User: How can a nanobody grip a site where greasy helix faces lie between charged side chains? The target is a peptidoglycan-binding domain-containing protein from Aurantimonas.

Target sequence: MSPTLKERDESMDVYALQIVLGALGYCTSMDGTYGRMTTNAVSHFQEKHKLPMTGEADSRTARRIKLEIQERGRRLRSAALAAGQVA

Starting nanobody: EVQLQASGGGLVQAGGSLRLSCAASRSIADILFDGWYRQAPGKQRELVASIVSDISNIYPDSVKGRFAISRDNAENTVYLQMNSLKPEDTAVYYCNTAETVTKFFWGQGTQVTVSS

Computed backbone of the complex, before any changes:
Amino acid sequence: MSPTLKERDESMDVYALQIVLGALGYCTSMDGTYGRMTTNAVSHFQEKHKLPMTGEADSRTARRIKLEIQERGRRLRSAALAAGQVA
Amino acid sequence: EVQLQASGGGLVQAGGSLRLSCAASRSIADILFDGWYRQAPGKQRELVASIVSDISNIYPDSVKGRFAISRDNAENTVYLQMNSLKPEDTAVYYCNTAETVTKFFWGQGTQVTVSS
């Protein structure tokens, strides 16, 4: 079961999506309501990563978001090592 | 299938500290996100702390500097350290862990009561 999150949804799952989108640099209201800002952020992410621009967080989009978070984490770690900030 | 158990709530005087625990029934190999939330009577549930994997810890201004989230992978447990507690922090606290943004596991709440 992989429910799609979409405009007008209100839930704690939407809240968690908004937190993750914020970590990727998107502005959302972070209120647990899937509004226009959340739709626009998901659409932009989809366009950037060559997914259908539905504005809806389906399982395919969710998987790609996770991969992007993981890749960004690797880049941040690599940049810290290059700057001599290894703890 | 993961079961989360939130614990560590209780009664504490204002200015005090408390540590909440959110233990998973088994390890989750590839965690995207952990979060702590609270809900006071008559209010909506709100985020108080989150870990987004390998990127950042996130706190709203109302708790920034007072609350700290952490994860112990060896114990499959996420903690919320709450310092300088205020009566306004009184709420039921909930935790979650996500594998993806559409696959979440939620714990039952634990009550925190801060007396003046």

Reply: It has to cover nonpolar surface while accommodating the charges around it. At the start, binder F33 and V101 lie against target V20, while binder D30 pairs with target K66. Numbering runs sequentially along each chain. All structures and outcomes here are computed, and none has been tested experimentally.

User: What do T102L and F104L do in CDR3?

Reply: The design ranks far higher and becomes the parent sequence. L102 keeps threonine's contacts with target L5 and A62 and adds P3, A57 and D58, while L104 stays on target D13 but leaves A16. Leucine's greater nonpolar reach at 102 may explain the gain, though neither substitution is isolated.

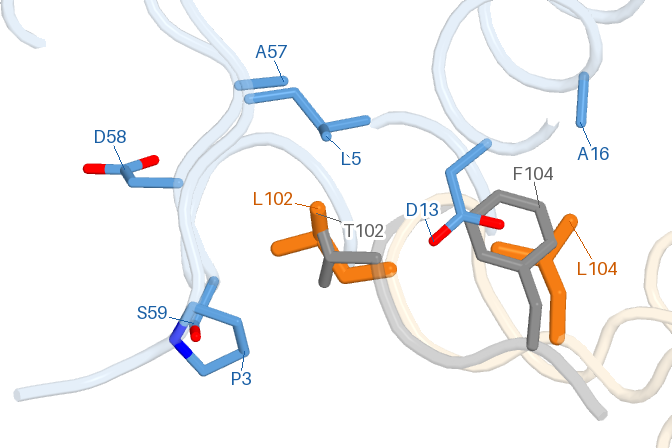
T102L and F104L near target P3, L5, D13 and A16, with old side chains gray, new ones orange and target residues blue. Each close-up shows one of several predicted models, with close polar atoms joined by dashes; the discussion ignores those that don't recur across predictions.

User: And L104H alone?

Reply: It is predicted to be harmful. Histidine rests against target D13 just as leucine does, so the contacts don't explain the drop.

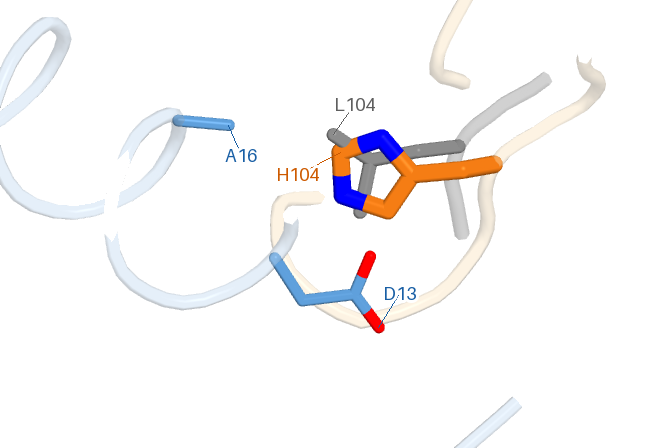
L104H beside target D13 and A16.

User: What about S53V and D54Q in CDR2, with N96Y and V101K in CDR3?

Reply: This ranks far worse, and no reliable binding arrangement emerges. In the parent, D54 forms a salt bridge with target R77, and V101 nestles among target L17, V20, A62 and I65. Losing that charge pair or burying lysine could each be costly.

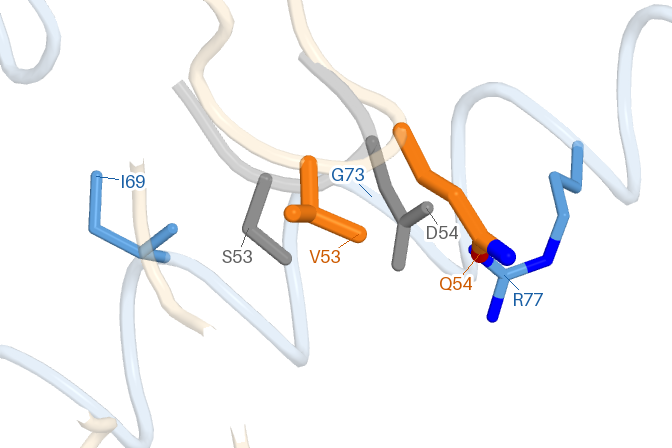
D54Q and S53V overlaid on the parent's pose, near target I69, G73 and R77.

User: Suppose L104H comes with D30N in CDR1?

Reply: The pair scores below the parent. N30 keeps the backbone hydrogen bond to target K66 but loses the salt bridge and the hydrogen bond to target Q70. Since L104H alone also ranks lower, D30N need not be responsible.

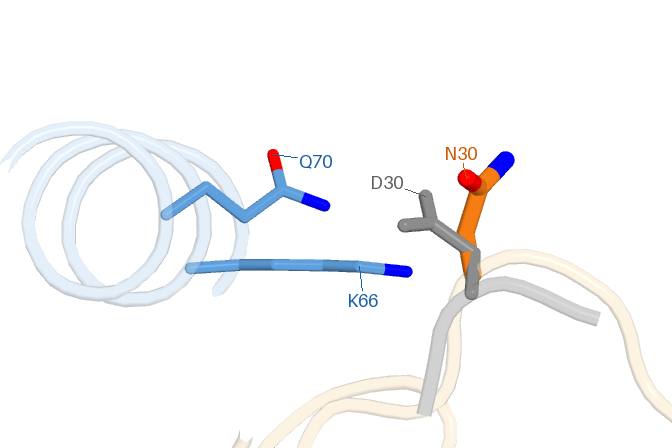
D30N beside target K66 and Q70.

User: How do D30K and N96D fare?

Reply: They are predicted to bind worse. K30 retains only the backbone bond and puts a positive charge near target K66, which may be unfavorable. Position 96 stays peripheral, brushing target M12 instead of A16.

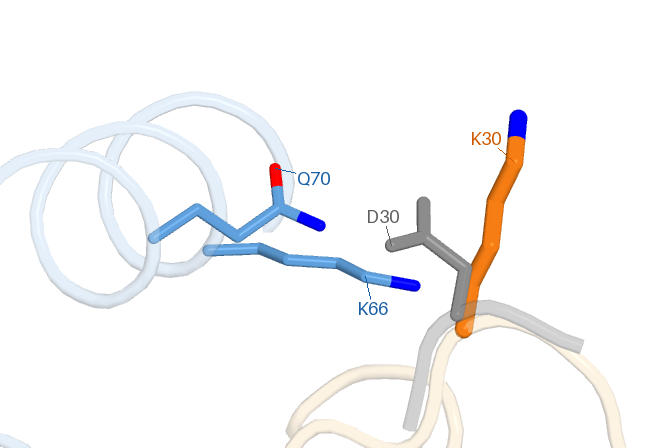
D30K beside target K66 and Q70.

User: What of D30Y, S50M, S53M and T100Y, spread over all three loops?

Reply: The design ranks far lower. Y100 gains contact with target A62 and K66, and M50 with target I19, while M53 stays marginal. But Y30 loses aspartate's polar bonds, and binder Y37, V52 and L104 each lose a contact. The added bulk may unsettle the fit.

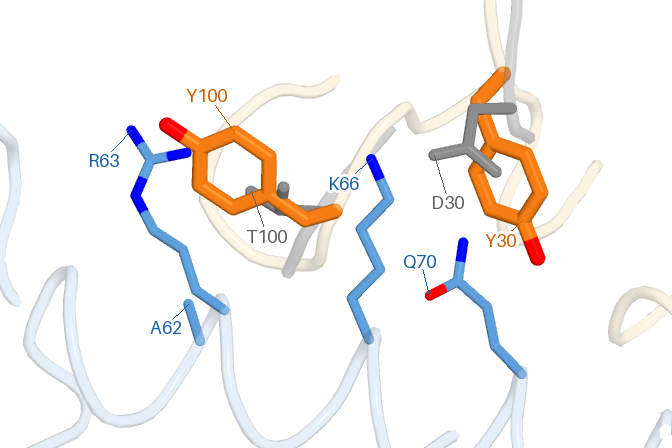
D30Y and T100Y near target A62, R63, K66 and Q70.

User: And S53G by itself?

Reply: It is predicted to be helpful and joins the parent sequence. Like serine, glycine only grazes target I69, but binder I55 gains target A23 as D54 draws away from target G73 and R77. Glycine may let CDR2 settle differently.

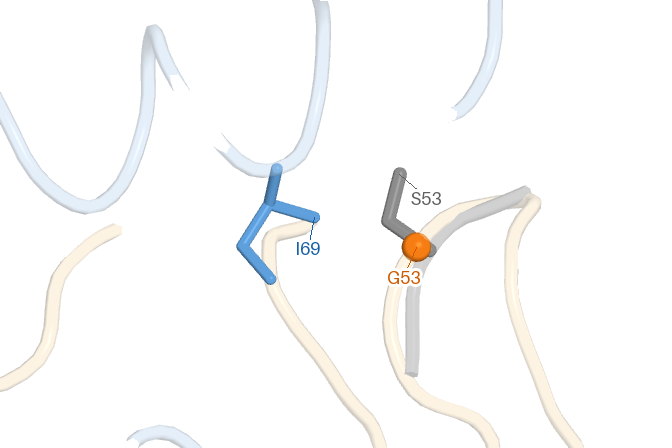
S53G beside target I69.

User: What does D30N do alone on this parent?

Reply: It is predicted to be harmless, with no clear gain, and is not kept. Here D30 holds target K66 only through a backbone hydrogen bond, which asparagine preserves.

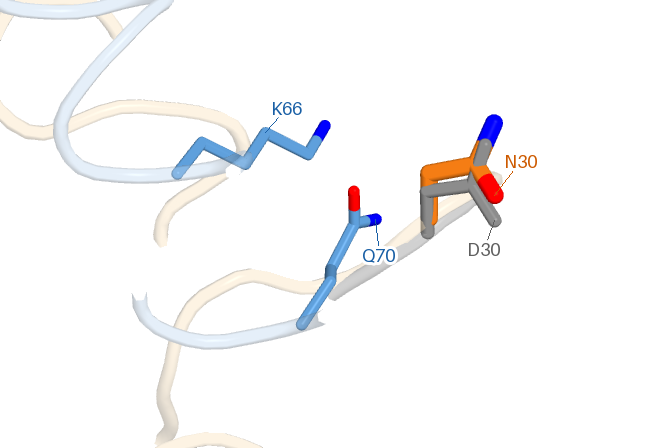
D30N near target K66 and Q70.

User: How about D30E, L32I and F33W in CDR1, plus I55R?

Reply: That scores below the parent. E30 forms a salt bridge with target K66, I32 keeps leucine's partners, and W33 trades target V20 for I19. R55 retains target L76 but loses A23, I69 and R72, suggesting that arginine fits poorly on this largely nonpolar patch beside another arginine.

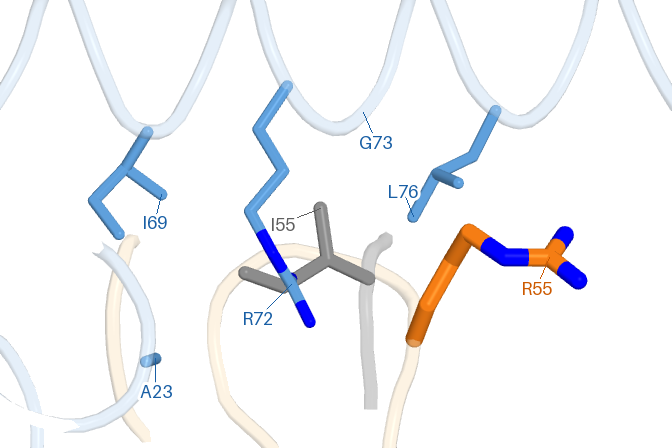
I55R among target A23, I69, R72, G73 and L76.

User: What happens with D30N, I31M, I58H and L104H?

Reply: This is predicted to bind better, and all four enter the parent sequence. In CDR2, H58 lies against target I19, which isoleucine only skims, and binder F33 and V52 also gain I19. N30 and H104 keep their predecessors' contacts, and position 31 still has no stable partner. Better coverage of I19 is a plausible cause, but I58H is not isolated.

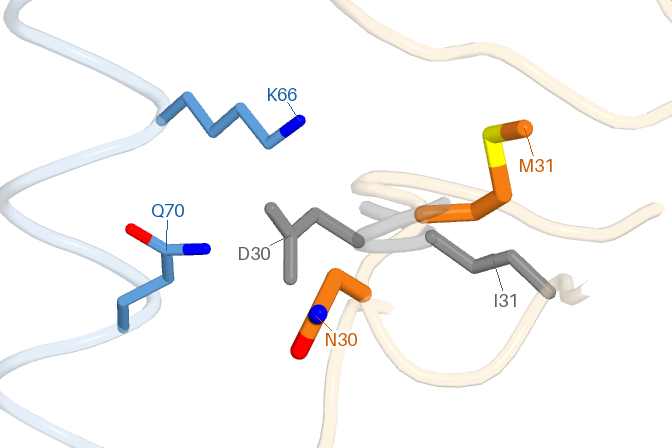
D30N and I31M near target K66 and Q70.

User: And G53D, I55V, S56G and E99M?

Reply: The design ranks about level, so the parent stays. D53 and V55 gain target I69, while G56 leaves target A23 and binder V52 loses target I19. In CDR3, M99 keeps the backbone bond to target K66, which evidently doesn't require glutamate.

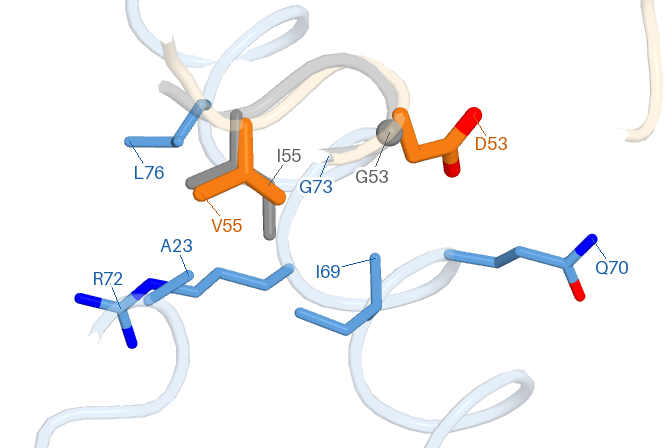
I55V and G53D near target A23, I69, Q70, R72, G73 and L76.

User: What about L32N, V52L, I55L and L102F?

Reply: They are predicted to be very harmful together. N32 loses target V20, L52 loses A23 and I69, L55 has no lasting contact, and F102 loses T4 and D58. Both backbone bonds to target K66 vanish too. New salt bridges from binder D54 and E99 apparently cannot compensate.

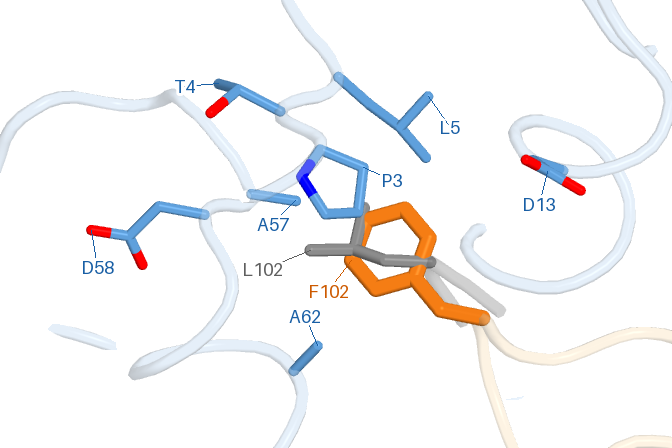
L102F among target P3, T4, L5, D13, A57, D58 and A62.

User: Does S56T in CDR2 matter?

Reply: It is predicted to be neutral and is not kept. Either small hydroxyl side chain merely brushes target A23.

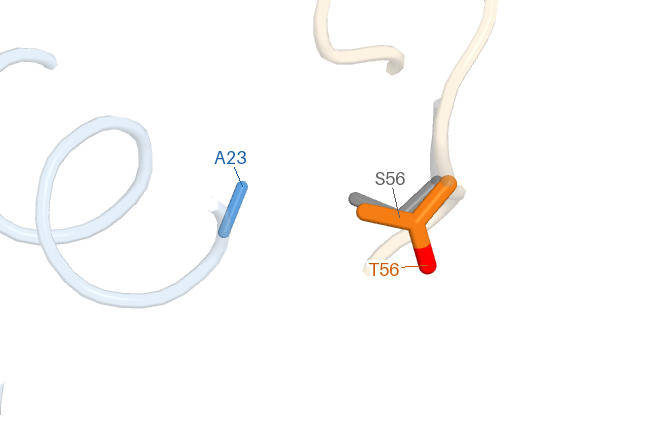
S56T beside target A23.

User: How do F33V, S50H, E99L and H104Y compare?

Reply: They score far below the parent. V33 gives up the ring's contacts with target A16 and I19, and binder L47 and V52 also lose I19. H50 reaches both target residues, Y104 adds A16, and L99 keeps the backbone bond, so the new contacts seem a poor replacement for the lost ones.

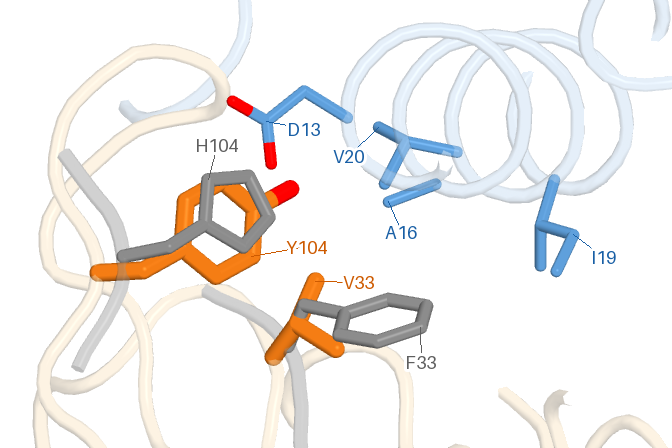
H104Y and F33V near target D13, A16, I19 and V20.

User: And N30T, L32F, I55V and S56I?

Reply: The design is predicted to bind far worse. T30 keeps the backbone bond, F32 adds target K66, and I56 spreads over target A23, R72 and L76. V55 shifts from target R72 toward G73 and R77, while binder V52 loses target I19. CDR2 may be displaced, but the contacts don't explain so large a drop.

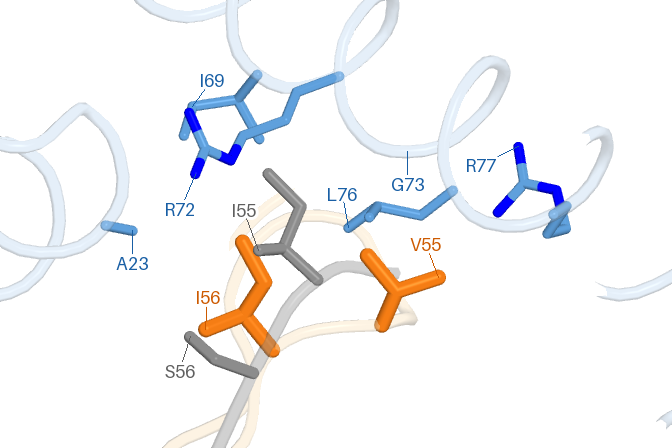
I55V and S56I near target A23, I69, R72, G73, L76 and R77.

User: What do S50V and H58V do in CDR2?

Reply: The pair ranks lower. V50 gains target I19, but V58 hardly reaches it, and binder F33 and V52 lose it. This again suggests that coverage of I19 matters.

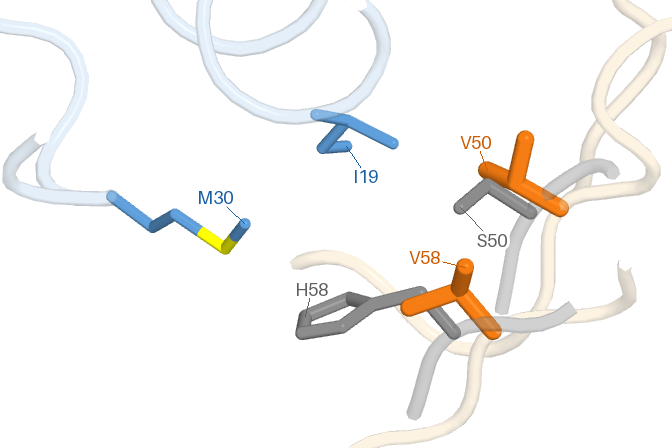
H58V and S50V near target I19 and M30.

User: Which design ranks highest overall?

Reply: The one carrying D30N, I31M, S53G, I58H, T102L and F104H relative to the start, which it is predicted to outperform by a wide margin.

Final sequence: EVQLQASGGGLVQAGGSLRLSCAASRSIANMLFDGWYRQAPGKQRELVASIVGDISNHYPDSVKGRFAISRDNAENTVYLQMNSLKPEDTAVYYCNTAETVLKHFWGQGTQVTVSS

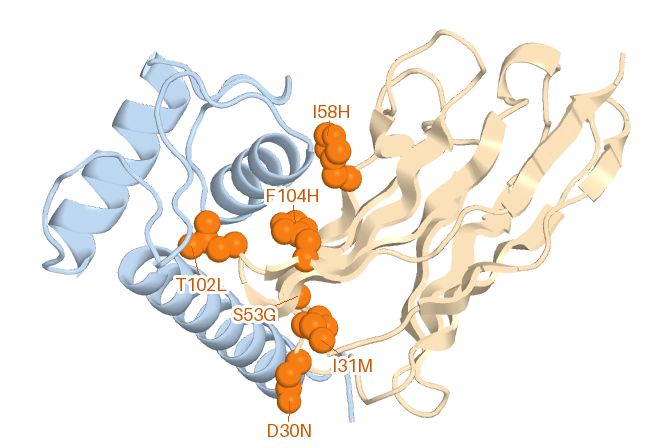
The final complex, with the target pale blue, the binder pale orange and side chains that differ from the start as orange spheres.

User: What does this target want from a binder?

Reply: The predictions favor well-fitted nonpolar side chains over its helices: binder L32, F33, V52 and V101 across target A16, I19, V20 and I69, with I55 on target L76 and L102 reaching the loops around target L5 and D58. Framework Y37 and W106 cover target M12, while L47 and H58 close around target I19. Small residues suit binder positions 53 and 56, and positions 30 and 99 hold target K66 through backbone bonds without needing a charge.

The predictions disfavor designs with positive charges at binder 30, 55 or 101, a small residue at 33, a polar one at 32, or several enlarged side chains at once. Those warnings come from combined substitutions, so each remains an inference.